Scientist: The target is a stress responsive A/B barrel domain protein from Pseudomonadota.

Its sequence is: MIEHCVFIRFQDDVVPEKCLQLVQAFEDLQGQMDGLVSISAGHNTPFEAKSHGFEYGFIARFTSNKALLAYQADPRHQVLGAALVAHAQGGLDGIFVFDLAHS

The starting minibinder is: QKYKIVYILEAPDGFDDFSVLPFKVGDTEVKIEITDDDDGKVTLKLTSSGPLSEEDIELIINTILKVFGFDEDDLDELVEEYYNQ

A model of the two together, with the target as the first chain:
Amino acid sequence: MIEHCVFIRFQDDVVPEKCLQLVQAFEDLQGQMDGLVSISAGHNTPFEAKSHGFEYGFIARFTSNKALLAYQADPRHQVLGAALVAHAQGGLDGIFVFDLAHS
Amino acid sequence: QKYKIVYILEAPDGFDDFSVLPFKVGDTEVKIEITDDDDGKVTLKLTSSGPLSEEDIELIINTILKVFGFDEDDLDELVEEYYNQ
Repeated sequence: MIEHCVFIRFQDDVVPEKCLQLVQAFEDLQGQMDGLVSISAGHNTPFEAKSHGFEYGFIARFTSNKALLAYQADPRHQVLGAALVAHAQGGLDGIFVFDLAHS
Repeated sequence: QKYKIVYILEAPDGFDDFSVLPFKVGDTEVKIEITDDDDGKVTLKLTSSGPLSEEDIELIINTILKVFGFDEDDLDELVEEYYNQ
């Protein structure tokens, strides 16, 4: 199992409703790809104030590396990813990715 | 030589999210440009470095309409050239 964690530091002028909309759009990919188990999108609950501005994101769960790679190559994902980059502070610098492999 | 499609859309109320979205489909470079047009319209322009399948174009366009909040029924198709040249 792989938890594909993607968190975004959005540009200051992107209002919270739009930030949430951009990450929630990835939930529409659920059920559309083999090996994609689930996608959950949302915002940080800042109990420890240690998010470094990465206040929005999603976690996508995959059965394998192959499933994750197919997801990344999908045209729908490419569009949604480009939309994130266009709204992220510093483009790619405002996108944090952590891929957690587990049993 | 030229792989370009232009769509004219009705703008949602208060729409101001004009954007340039570069990405790839396989080895093909694609760019979506969402720009202001006259009379409350928005121009959605797709350009690519090579041919795209009809299926991929549909997936791309439908995803854009959903994420930017356009109504798919408001789509006016204005196609200059995509497969020929």

All structures and outcomes here come from computation, not from experiment.

The first mutant carries P22E and L65M in the binder. P22, on strand 2, only grazes target A82, and L65, on helix 1, has no lasting target contact. What happens?

Colleague: Binding is predicted to stay about the same. E22 still grazes A82 and M65 stays clear of the target, although binder L21 gains contact with target A83. Neither mutated side chain seems to matter much here, and the starting sequence remains the working design.

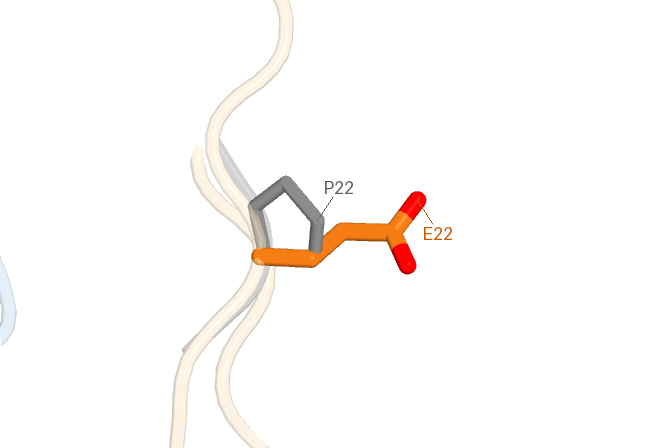
P22E, with no target residue near enough to draw; close-ups show old side chains in gray, new ones in orange and target residues in blue. These views use one predicted model apiece and draw its polar contacts as dashes; the text goes by what most predictions agree on, which may be fewer bonds.

Scientist: What about K24N, D56L and I60M? K24 on strand 2 brushes target Q78. On helix 1, D56 brushes target P75 and I60 rests against target V79.

Colleague: Together they are computed to be strongly unfavorable. N24 still brushes Q78, L56 settles against P75, and M60 reaches both P75 and V79. The added contact doesn't explain the loss, though crowding near P75 is possible.

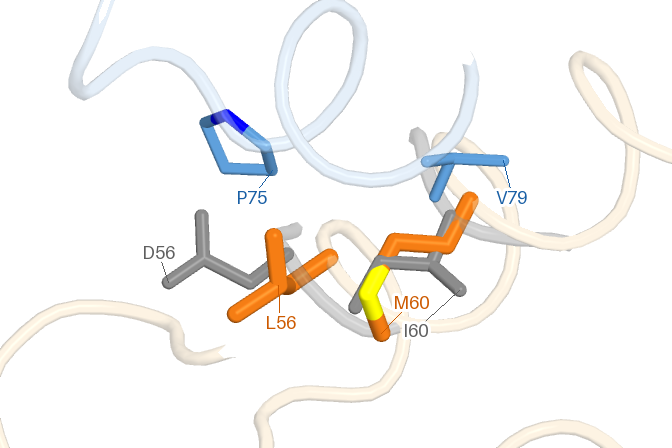
I60M and D56L beside target P75 and V79.

Scientist: Take V20I with F23E, both on strand 2. V20 skims target A86, while the F23 ring lies across target Q78, V79 and A82.

Colleague: This pair is predicted to impair binding severely, and no reliable bound arrangement emerges. I suspect F23E, since a carboxylate on that largely nonpolar patch would shed water with little compensation, but the mutations aren't separated.

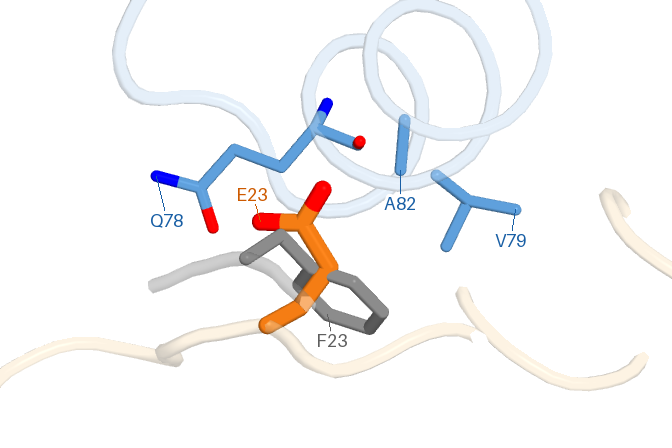
F23E with target Q78, V79 and A82.

Scientist: And S19V with I64T? S19 on strand 2 is marginally in touch with target H87, and I64 on helix 1 leans on target V79.

Colleague: They are predicted to improve binding, so this mutant becomes the working design. V19 nestles against target A86, T64 keeps only slight contact with V79, and binder T63 now meets target R76. Valine suits both a strand and an alanine neighbor, which may help, though either mutation could be responsible.

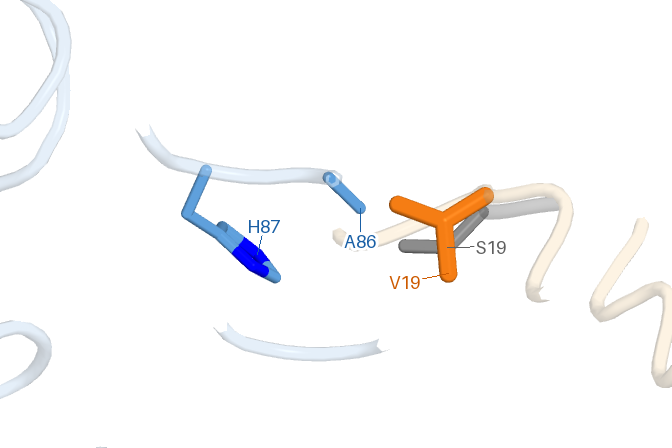
S19V near target A86 and H87.

Scientist: Now F23W, K24R and V25T, along strand 2. F23 covers target Q78, V79 and A82, the K24 backbone hydrogen-bonds to Q78, and V25 sits against target P75.

Colleague: The combination is computed to be unfavorable. W23 hydrogen-bonds to Q78 and keeps V79 but loses A82. R24 loses the backbone bond, and T25 leaves P75, merely brushing Q78. Binder D56 and L59 pick up P75, but that apparently can't make up for a poorer fit along the strand.

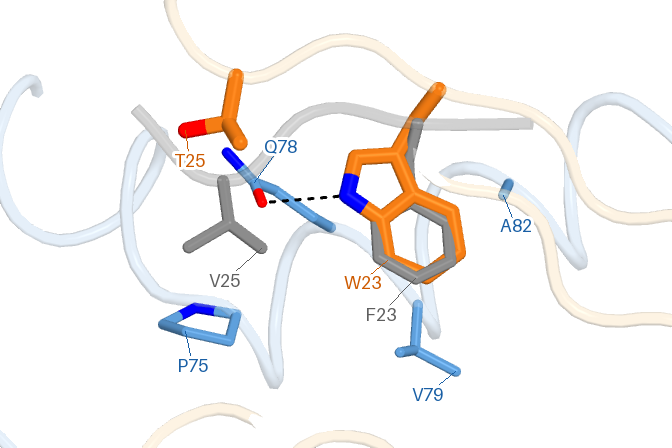
F23W and V25T with target P75, Q78, V79 and A82.

Scientist: On helix 1, L59 contacts target R76 and I60 contacts target V79. How do L59F and I60E fare?

Colleague: They are predicted to impair binding drastically, leaving no trustworthy model of the complex. A charge forced against the nonpolar V79 is a plausible cause, although this mutant alone can't clear the phenylalanine.

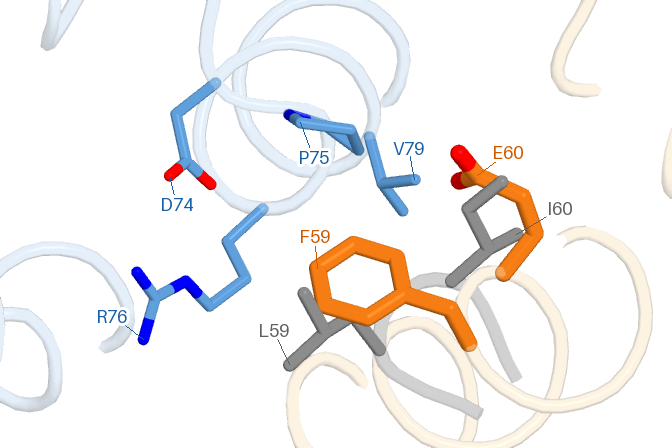
L59F and I60E with target D74, P75, R76 and V79.

Scientist: Suppose L59F is paired with D56E instead. L59 starts against target R76, and D56 at the fringe of target P75.

Colleague: Predicted binding is essentially unchanged, so the working design stands. F59 spans P75 and R76, while E56 stays peripheral. The ring seems to be tolerated, which points to I60E as the trouble in the previous mutant.

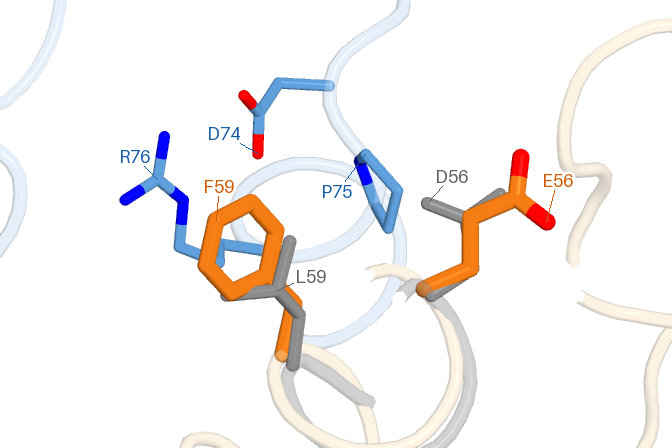
L59F and D56E near target D74, P75 and R76.

Scientist: Consider I8T, N62E and V67L. I8 on strand 1 and N62 on helix 1 make no persistent target contact. V67, in that helix, touches target A25 and L80 and has a backbone hydrogen bond to target Q21.

Colleague: This set is computed to be favorable and is carried forward as the working design. L67 keeps Q21 and L80 but gives up A25, and T8 and E62 remain off the interface. Binder D56 gains target P75, while binder F68 loses target H87. These contacts don't explain the gain, and no single mutation can take the credit.

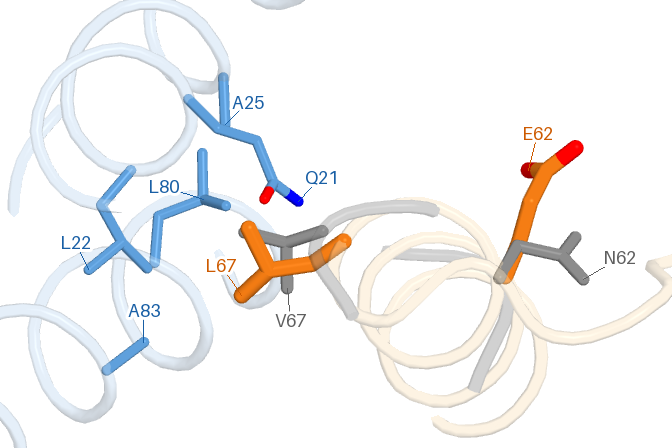
V67L and N62E, shown with target Q21, L22, A25, L80 and A83.

Scientist: What do K41R on strand 4 and E58R on helix 1 do? Neither original residue holds a contact with the target.

Colleague: They are computed to be neutral, and aren't kept. Neither arginine engages the target, which probably explains why even a charge reversal makes little difference.

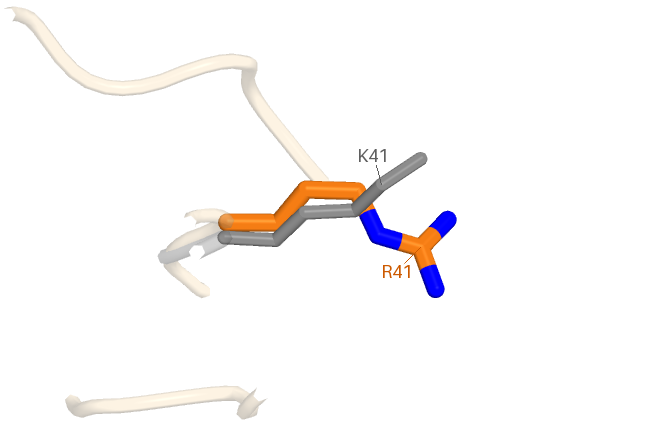
K41R, with no target residue close enough to show.

Scientist: Then K31R on strand 3, S53T in a loop and I61L on helix 1? These residues also lack stable target contacts.

Colleague: Again, no real change in binding is predicted. The replacements stay off the interface and resemble the originals chemically, so the target presumably meets much the same surface.

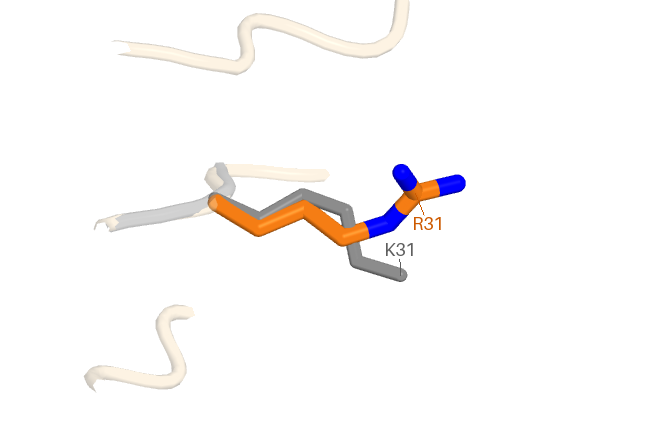
K31R, with no target residue within drawing range.

Scientist: Next come D17E, L21F and L59Y. The loop residue D17 forms a salt bridge with target K18, and both hydrogen-bonds to and rests against target H87. L21 on strand 2 covers target A82 and A83, and L59 covers target P75 and R76.

Colleague: The computed effect is very unfavorable. E17 keeps the salt bridge and hydrogen bond but loses the snug fit with H87. F21 retains only A82, and Y59 only R76. Binder V19 also loses target A86, though binder L67 gains target L22. The larger side chains may hold the surfaces apart, but I can't single one out.

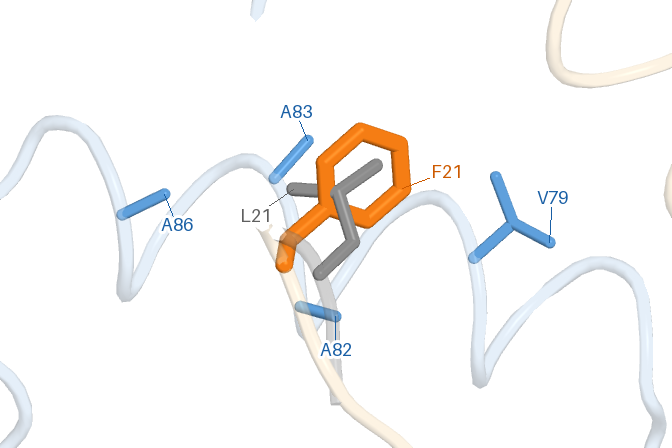
L21F with target V79, A82, A83 and A86.

Scientist: How about V20L, F23I and K24A? V20 and K24 only skim target A86 and Q78 respectively, while F23 lies over target Q78, V79 and A82.

Colleague: Those are predicted to impair binding. L20 stays marginal and the A24 backbone hydrogen-bonds to Q78, but I23 misses A82 and binder V19 slips off A86. Being nonpolar may not suffice at position 23, where a flat ring seems to fit better than a branched chain.

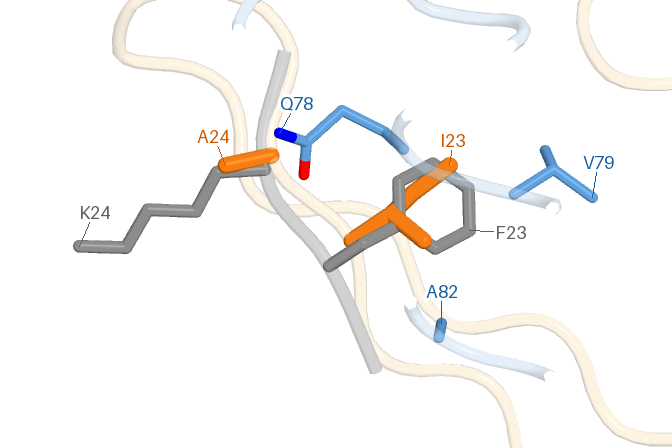
F23I and K24A beside target Q78, V79 and A82.

Scientist: And D17I with F68M? D17 has its salt bridge to target K18 and hydrogen bond to target H87, and F68 on helix 1 now just brushes K18.

Colleague: That pairing is computed to be unfavorable. I17 manages only a backbone hydrogen bond to K18, and M68 has no consistent contact. The binder rearranges: its D16 takes over the salt bridge, its V19 backbone bonds to H87, and its L21 trades nonpolar contact with target A82 and A83 for a backbone bond to A82. The substitute arrangement appears to fit less well.

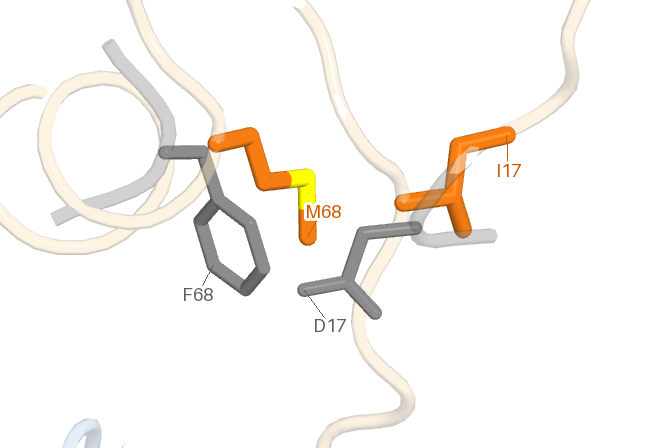
D17I and F68M, with the old binder overlaid on the new pose and no target residue near enough to draw.

Scientist: What if K24G accompanies the reversion L67V? K24 grazes target Q78, and L67 touches target L80 while its backbone bonds to target Q21.

Colleague: Binding is expected to hold about level, so L67 stays. G24 still grazes Q78, and V67 keeps both contacts and recovers target A25. Either aliphatic residue seems to serve, which cautions against crediting the earlier gain to V67L.

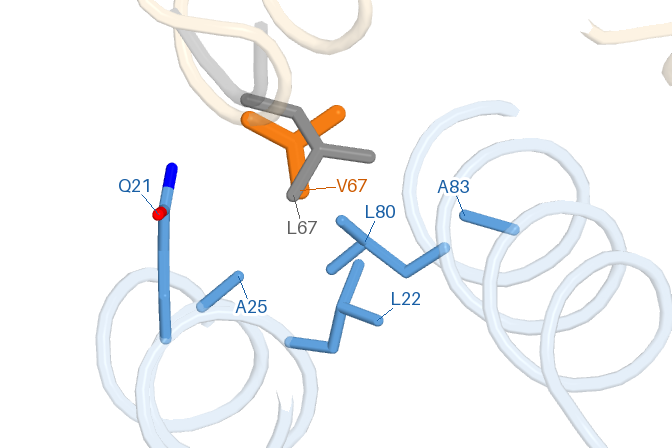
L67V among target Q21, L22, A25, L80 and A83.

Scientist: D56 and L59 both lie against target P75, and L59 also against target R76. What follows from D56S and L59R?

Colleague: The computed result is neutral. S56 draws back from P75. R59 loses P75 and forms a salt bridge with target D74, but still lies against the positively charged R76. Attraction and repulsion may roughly cancel.

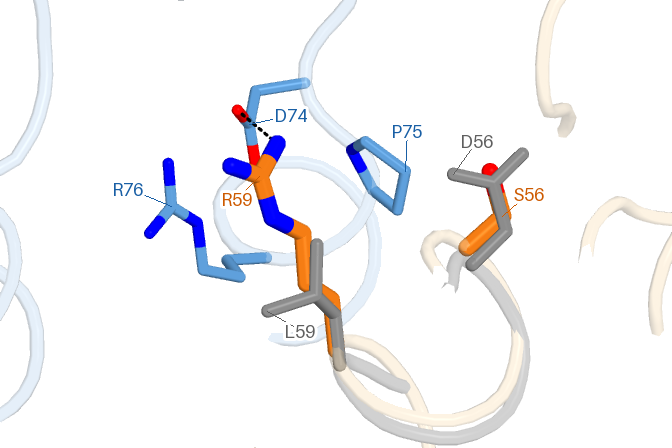
L59R and D56S with target D74, P75 and R76.

Scientist: And K24H with D56A, where K24 brushes target Q78 and D56 rests on target P75?

Colleague: They are predicted to leave binding much as it is. H24 hydrogen-bonds to Q78 through its backbone, which needs no particular side chain, and A56 only skims P75. The aspartate's contact looks dispensable.

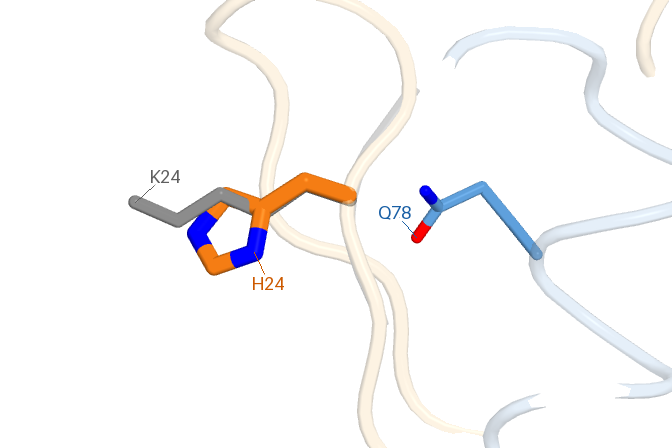
K24H next to target Q78.

Scientist: Take K24E with I60A. K24 has that light touch on target Q78, and I60 presses against target P75 and V79.

Colleague: Neither gain nor loss is predicted. E24 makes the backbone bond to Q78, and A60 retains only faint contact with P75 and V79. Binder D17 closes against target K18, and binder L67 against target L22, perhaps compensating. Position 60 apparently can shrink, even though the mutant with a charge there fares badly.

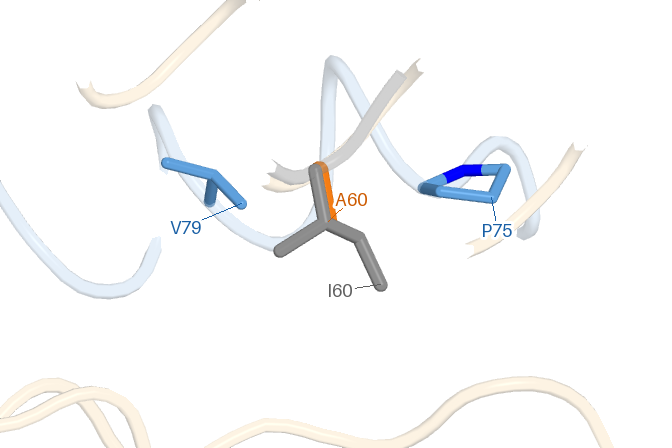
I60A with target P75 and V79.

Scientist: What about V20I with K66E? V20 skims target A86, and K66 on helix 1 skims target D28.

Colleague: These are computed to make little difference. I20 stays peripheral, E66 sits near the like-charged D28, and binder V19 loses A86. Water may screen the repulsion at this edge. Tolerance of V20I here also strengthens the suspicion against F23E earlier.

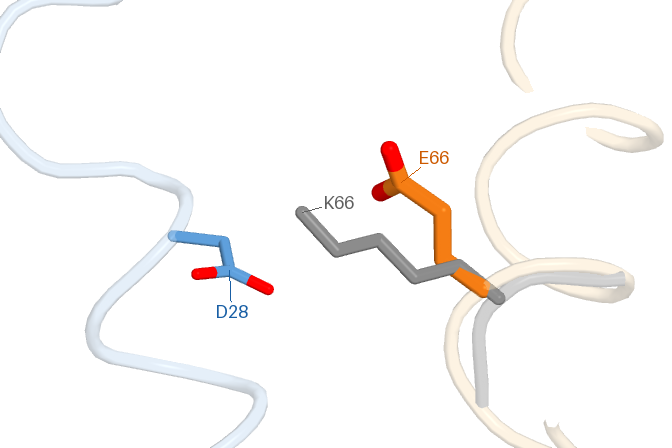
K66E near target D28.

Scientist: Now L21V, F23W and D56F. L21 covers target A82 and A83, F23 covers target Q78, V79 and A82, and D56 meets target P75.

Colleague: A large impairment of binding is predicted. V21 loses A83. W23 keeps the old contacts and adds a hydrogen bond to Q78, while F56 reaches both P75 and Q78, and binder V25 loses P75. The bigger rings may crowd this end of the interface, though the shortened residue 21 could contribute too.

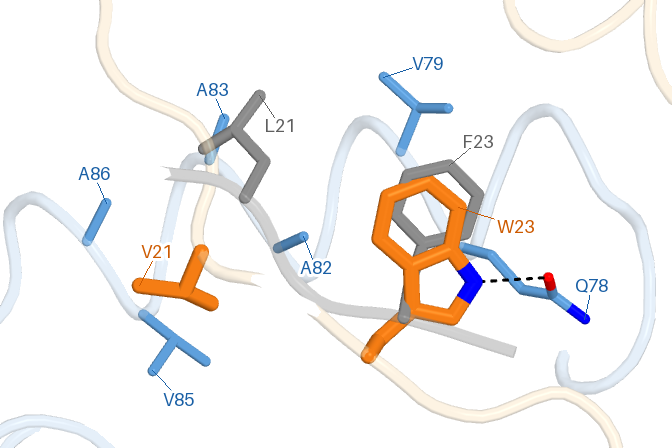
F23W and L21V with target Q78, V79, A82, A83, V85 and A86.

Scientist: Which design is best overall?

Colleague: The working design carrying I8T, S19V, N62E, I64T and V67L. It is predicted to bind better than the start, and its interface is modelled with confidence.

Its sequence is: QKYKIVYTLEAPDGFDDFVVLPFKVGDTEVKIEITDDDDGKVTLKLTSSGPLSEEDIELIIETTLKLFGFDEDDLDELVEEYYNQ

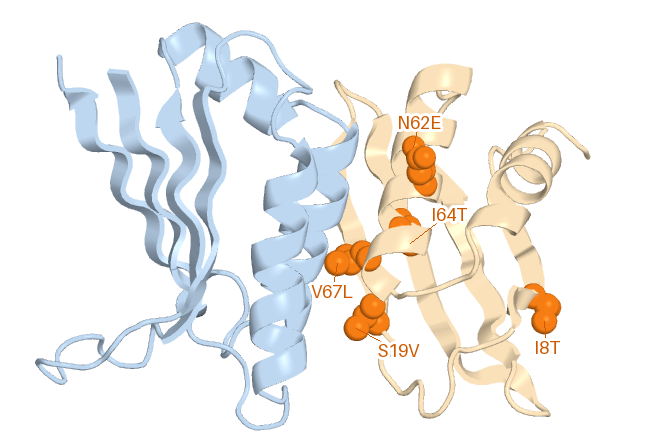
The final complex, with the target in pale blue, the binder in pale orange and side chains that differ from the start as orange spheres.

Scientist: So what does this target want from a binder?

Colleague: The predictions favor nonpolar cover for the target's helical surface from P75 to A86. Binder strand 2 supplies V19 at A86, L21 at A82 and A83, F23 across Q78, V79 and A82, and V25 at P75. Every mutant replacing L21 or F23 is computed to be unfavorable, though always alongside other mutations.

From binder helix 1, I60 and T63 cover target V79, and leucine or valine at 67 meets target L80 while its backbone bonds to target Q21. Position 59 accepts leucine, phenylalanine or arginine beside target R76. In the binder loop, the predictions favor aspartate at 17, pairing with target K18 and H87.

They argue against negative charge at binder positions 23 and 60, tryptophan at 23, and bulky nonpolar residues at 56, where small or acidic ones are tolerated. Position 24 is fairly permissive, and extra contacts alone don't ensure better predicted binding.